# A nanobody interface with a CheY-like receiver domain

The target is a CheY chemotaxis protein or CheY-like receiver domain from Ohtaekwangia koreensis.

Target sequence: MSMDKKTILVVDDESINHFIYEKLLNTIGWSNKVYSAYSGSEALEIVKDHCRGLVSMPDLILLDLHMPRMNGFDFIREFKALDCLEGKQDRVVIAVVSSSLDPAEHEKARSLGARHIFSKPLSSDQLESLAEIEFN

The site spans helical residues S15, E42, E45, I46, D49 and R52, a strand at V34–S36, and loop residues Y38, G53 and L54. The binder is a 117-residue nanobody, numbered sequentially along its chain.

Starting design: QVQLQESGGGLVQPGGSLRLSCAASGFTFSDYDMRWYRQAPGEEREFVAFIDPSGGKINYADSVKGRFTISRDNGKNTLYLQMNSLKPEDTAVYFCVAHAVWSRFSWGQGTQVTVSS

In silico complex, binder last:
Amino acid sequence: MSMDKKTILVVDDESINHFIYEKLLNTIGWSNKVYSAYSGSEALEIVKDHCRGLVSMPDLILLDLHMPRMNGFDFIREFKALDCLEGKQDRVVIAVVSSSLDPAEHEKARSLGARHIFSKPLSSDQLESLAEIEFN
Amino acid sequence: QVQLQESGGGLVQPGGSLRLSCAASGFTFSDYDMRWYRQAPGEEREFVAFIDPSGGKINYADSVKGRFTISRDNGKNTLYLQMNSLKPEDTAVYFCVAHAVWSRFSWGQGTQVTVSS
């Protein structure tokens, strides 16, 4: 299985989580383009950069649910509604990485299109398993 | 610490021109994507233009294509926006924005452009 040239978008409002993801991706040896967003609004701008011909479409979005102003649920709704992606949103794997243990929030995320839901902190085993399921 | 300071805004008549500058410091400017956004009163912030570190990738909002030119001088750590054929609908606060991998979007404080007869 190879993650070479996969584009990953990490969306989380806390810097420590971006540091953790950087270390995690380096540990498992994935050679990827990684974009960081510290809010749902920043994440949408990065996705729109694809529509502008500036970046590759994300293959995987690692998404926090609880962010100020535009939370993870709002982000998924806005992402799914972007006309410029021409329906290609279904090709993107959305993996929620959340501190929440609330089953209702997890079900809400699934109903919006999240294919994976993990508790923080995300482990290398979980990420490798996700990649085997989705990209093998 | 990323610091961005816009200048060059002002009042101009329709059909006129302005050149905006954004002086950057506190980071390695040549490693960053640079952008212009604008915000009219009561509106959401709107993408205007993008330029990558080398100047090899450039993009514009449809509303400004052919009238605006983004450029950068990595030797002077400066981003530019040449705005020609200005229209009243270009009236807004214009923001310089910097972004690189693993960093947040960093915003300047903005410079006002007013297009009015």

All structures and binding effects here are computed and would need to be checked by experiment. Each variant is built on, and compared with, the working design, meaning the best one so far.

## CDR3 and CDR1 at the acidic surface

S103W versus the starting design: predicted to bind much more weakly. Serine at this CDR3 position only grazes target S36 and Y38, and tryptophan does no more. The ring adds bulk without adding packing, though the contacts do not explain so large a loss.

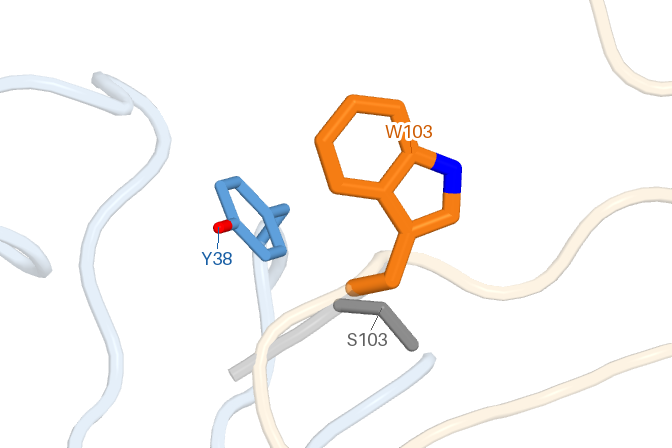
S103W near target Y38, with the old side chain gray, the new one orange and target residues blue. Each close-up shows one of several predicted models, with close polar atoms joined by dashes; the text follows the consensus of the predictions, so the two can differ.

If the binder is given R104I, it is expected to bind far worse. The CDR3 arginine packs against target Y38, whereas the isoleucine variant has no reliable docked position. Arginine can lay its flat, charged end against an aromatic ring, which a short, branched side chain cannot mimic.

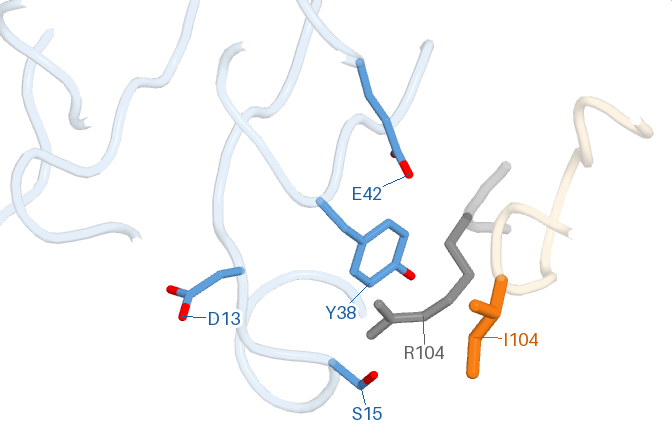
R104I overlaid on the working design's pose, with target D13, S15, Y38 and E42.

Carrying R35Y, the nanobody is probably a much weaker binder. In CDR1, R35 forms a salt bridge with target D49 while lying close to the like-charged target R52. Tyrosine removes both charge interactions and leaves the binding mode uncertain, suggesting that the bridge outweighs any repulsion.

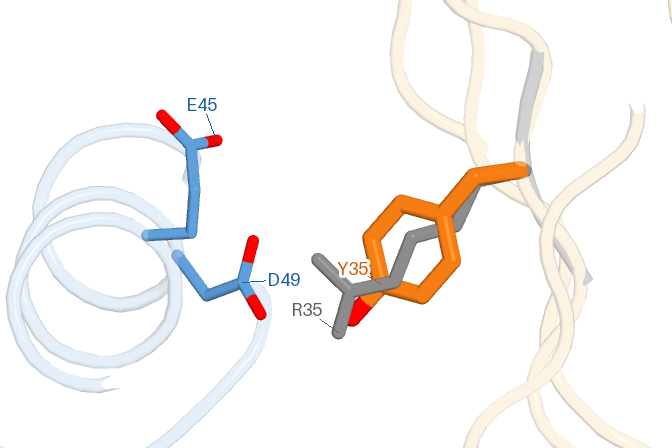
R35Y overlaid on the working design's pose, with target E45 and D49.

With R35T+S103G+F105Y, the modelled interaction is far weaker than that of the working design. The swaps remove the salt bridge, make CDR3 more flexible and add a hydroxyl to F105, which packs on target E42, E45 and I46. No dependable complex emerges, and the three effects cannot be separated.

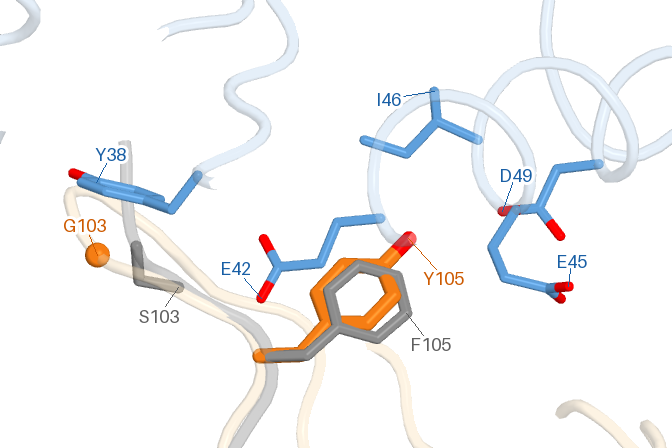
F105Y and S103G overlaid on the working design's pose, with target Y38, E42, E45, I46 and D49.

The predicted effect of R104L on binding is a large reduction. Like isoleucine, leucine replaces the arginine resting on target Y38 and yields no well-defined complex. A hydrophobic side chain alone appears insufficient here.

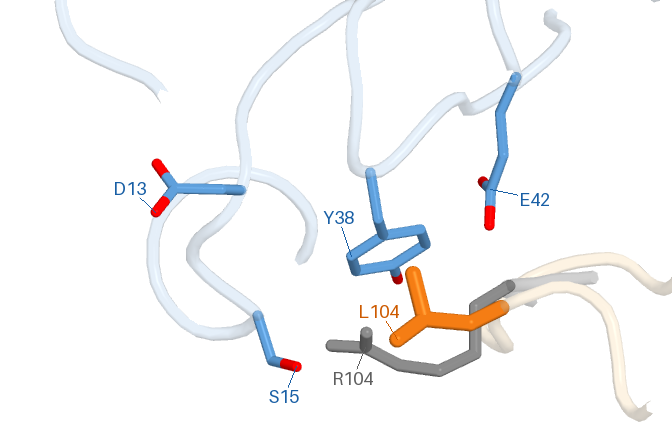
R104L overlaid on the working design's pose, with target D13, S15, Y38 and E42.

## The target strand and the loop at L54

The computed effect of F50V+V101I+S103D is favorable, and this variant becomes the working design. Where V101 only brushed target V34, I101 packs on target Y35 and makes a backbone-to-backbone hydrogen bond with S36. In CDR2, V50 still packs on target L54, while D103 stays as peripheral as the serine was.

Binder K57 and N59 lose their hydrogen bonds to the backbone of target L54 and R52, respectively, and N59 no longer packs on L54. The closer fit to the strand may outweigh these losses, but no single swap can be credited.

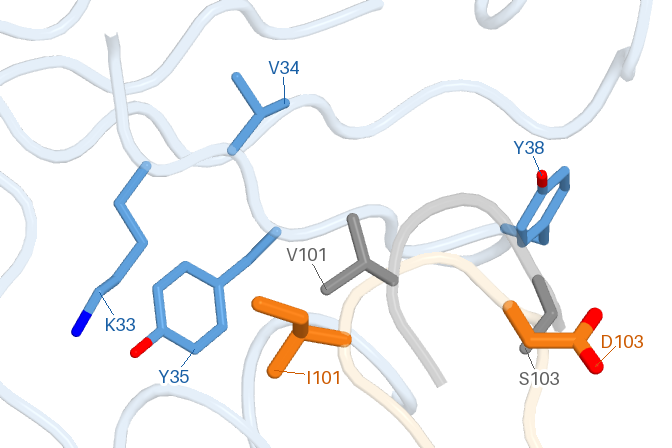
V101I and S103D with target K33, V34, Y35 and Y38.

V50F+I101P+W102F versus the new working design: weaker in the prediction. F50 keeps the packing on target L54, P101 keeps both strand contacts, and binder N59 regains its two lost interactions. Binder W102, which lay against target H18, Y21, E22, L25 and V34 at the start, only skims S36 and Y38 in the working design, as does F102. These contacts do not account for the decline.

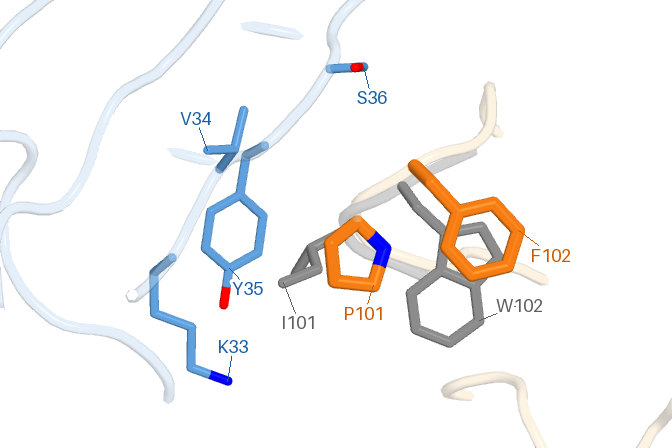
I101P and W102F with target K33, V34, Y35 and S36.

## CDR3 against the helix and Y38

Given F105L, the binder is expected to bind far worse. F105 packs across target E42, E45 and I46, and its backbone hydrogen-bonds to E42. With leucine, the binder cannot be placed reliably, which suggests that this helical surface needs the broad, flat ring.

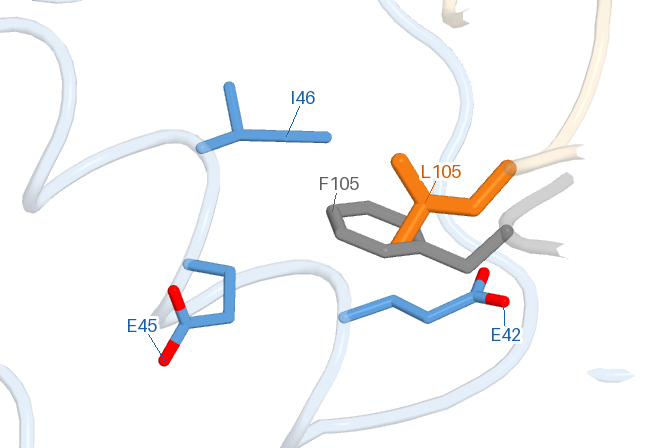
F105L with target E42, E45 and I46.

Carrying V50Y+D103G+F105L, the nanobody is probably a much weaker binder than the working design. Its docking is unresolved, so the fate of the contacts with target L54 and the helix is unknown. F105L alone does similar damage, so little can be inferred about the other two swaps.

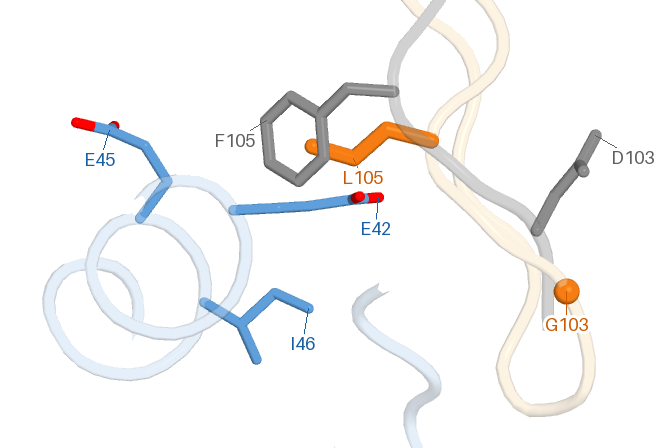
F105L and D103G with target E42, E45 and I46.

With R104I, now on the updated working design, the predicted interaction is again far weaker. The arginine packed on target Y38 is gone, and no convincing complex forms. The added strand contacts apparently cannot compensate.

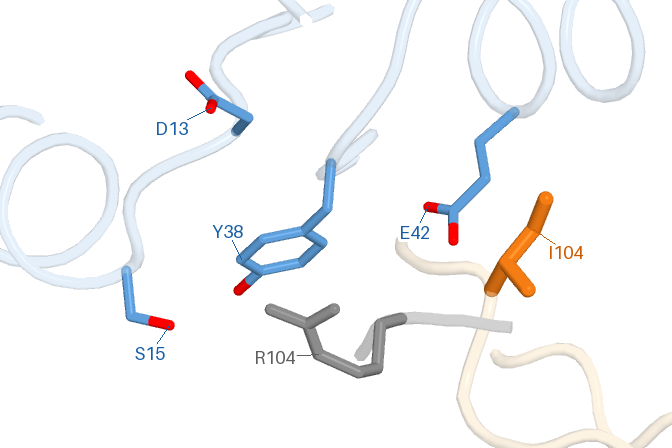
R104I overlaid on the working design's pose, with target D13, S15, Y38 and E42.

Judged against the working design, R104N brings a large computed reduction in binding. Asparagine is polar but short and neutral, and it too leaves the docking uncertain. All three replacements lack arginine's reach and charge, which may suit target Y38 and the nearby acidic D13 and E42.

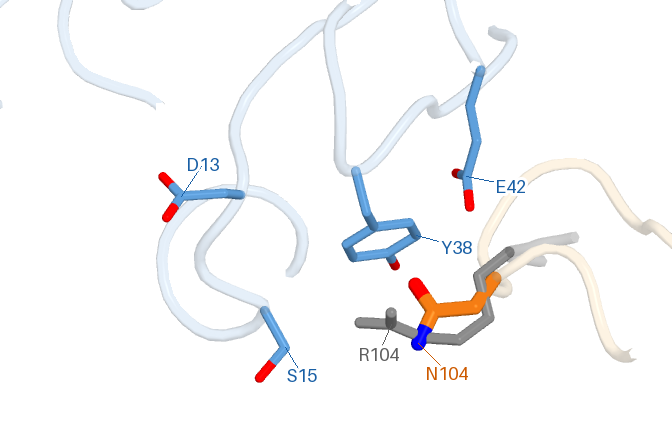
R104N with target D13, S15, Y38 and E42.

The modelled effect of D103M is strongly detrimental. Both side chains make only slight contact with target S36 and Y38, but their neighbors' contacts change. Binder I101 loses its backbone hydrogen bond with target S36, while W102 gains packing on target H18 and E22, and N59 bonds to the R52 backbone again. Taken with S103W, this suggests that a large hydrophobic residue at 103 disfavors the loop shape that fits the site.

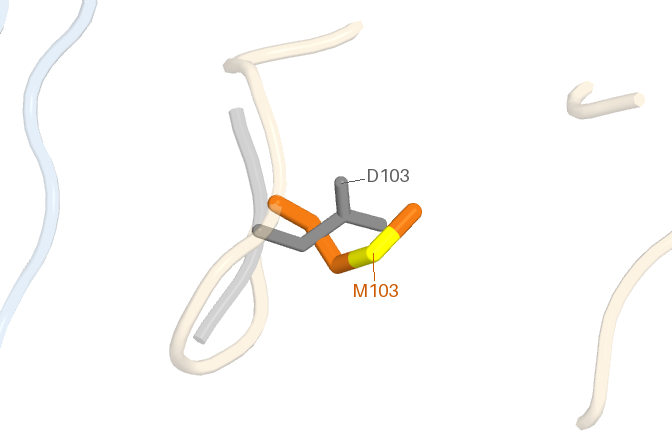
D103M, with no target residue close enough to be drawn.

K57D+R104L+F105L versus the working design: predicted to be much weaker. Binder K57 lies at the fringe of target G53 and L54, whereas R104 and F105 pack on Y38 and the helix. The variant has no trustworthy binding mode. Each CDR3 swap is already damaging alone, so the effect of K57D remains unknown.

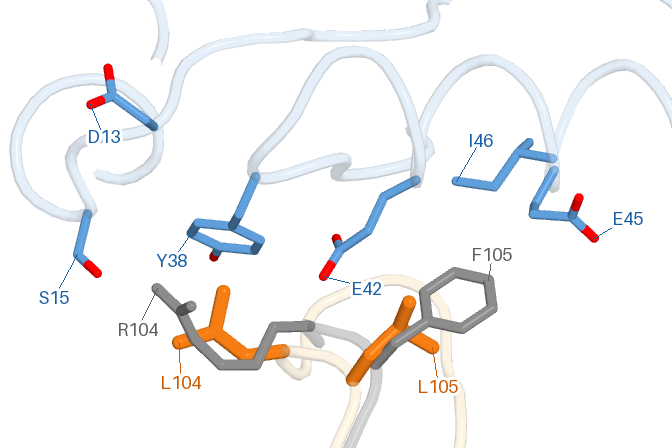
R104L and F105L overlaid on the working design's pose, with target D13, S15, Y38, E42, E45 and I46.

## CDR2 and the strand edge

If the binder is given V50F, it is expected to bind about as well as before, so V50 stays. Either residue packs on target L54. Phenylalanine restores the K57 and N59 hydrogen bonds and the packing of N59 on L54, yet these bring no net benefit. The earlier gain from F50V+V101I+S103D therefore probably comes from its CDR3 swaps.

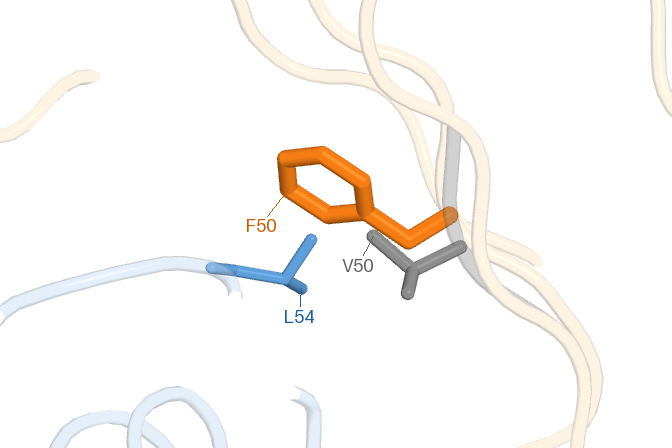
V50F with target L54.

Carrying I101P, the nanobody is probably a stronger binder, and it becomes the working design. Proline preserves the packing on target Y35 and the backbone hydrogen bond with S36, and binder N59 recovers its bond to the R52 backbone. The proline ring may hold CDR3 in a shape suited to the strand. Since V50F alone is neutral, the decline with V50F+I101P+W102F points to W102F or to an interplay among those swaps.

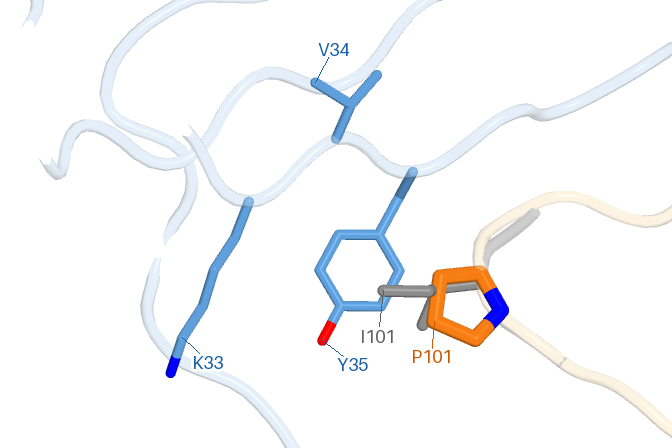
I101P with target K33, V34 and Y35.

With N59W, the computed interaction is far weaker than that of the working design. N59 packs on target R52 and hydrogen-bonds to its backbone, while the tryptophan variant has no credible docked position. An earlier working design manages without that bond, so crowding by the large ring is the likelier cause.

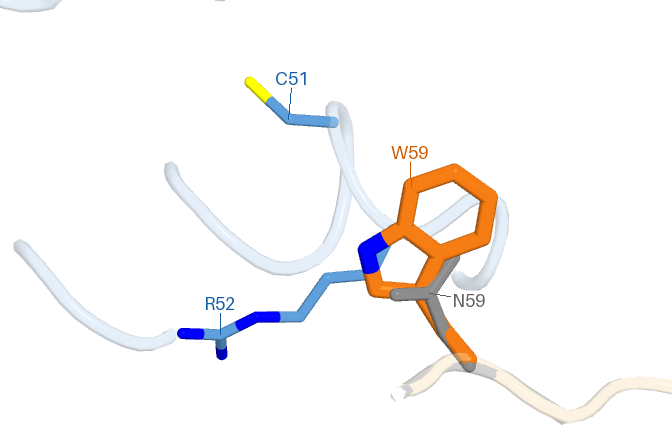
N59W overlaid on the working design's pose, with target C51 and R52.

The predicted effect of D33E+N59Q+R104I is a large reduction in binding. The swaps lengthen an acidic CDR1 side chain near the like-charged target D49, extend the amide that meets target R52, and remove the arginine on Y38. The binder again lacks a dependable placement. R104I could explain this by itself, leaving the two conservative swaps unresolved.

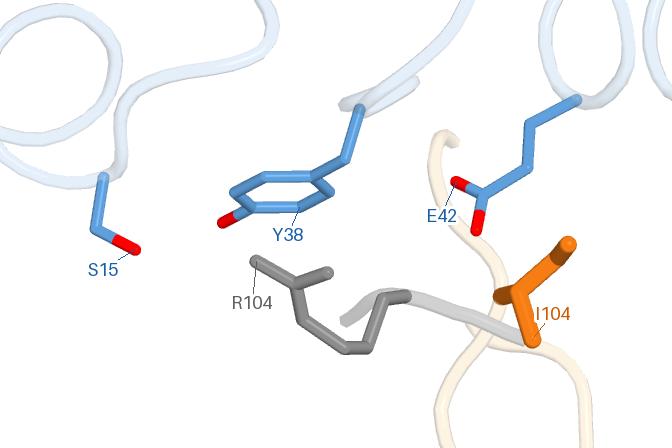
R104I overlaid on the working design's pose, with target S15, Y38 and E42.

## What the target favors

The best design carries F50V+V101P+S103D relative to the start. It is predicted to bind far better than the starting design, and its interface is modelled with confidence.

Final design: QVQLQESGGGLVQPGGSLRLSCAASGFTFSDYDMRWYRQAPGEEREFVAVIDPSGGKINYADSVKGRFTISRDNGKNTLYLQMNSLKPEDTAVYFCVAHAPWDRFSWGQGTQVTVSS

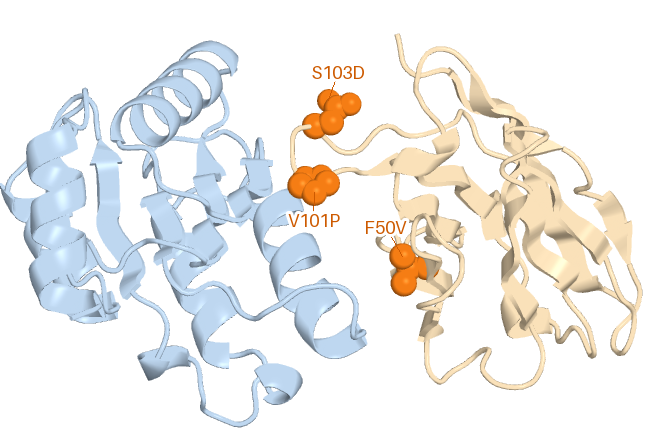
The final complex, with the target pale blue, the binder pale orange and side chains that differ from the start as orange spheres.

The predictions favor keeping three binder side chains: R35 for its salt bridge with target D49, R104 against target Y38, and F105 across target E42, E45 and I46. They also favor proline at 101, packed on target Y35 with its backbone bonded to S36, and a compact polar residue such as N59 beside target R52. Position 103 seems best kept small and polar, with aspartate in the best design. Position 50 accepts valine or phenylalanine against target L54.

Binder Y37, F47 and H99 contact target E45, R52 and I46, respectively, but are never varied. W102 is worth keeping on indirect evidence only.

The predictions argue against replacing either arginine with the neutral residues tried, trading the ring at 105 for leucine, or placing large hydrophobic side chains at 59 or 103.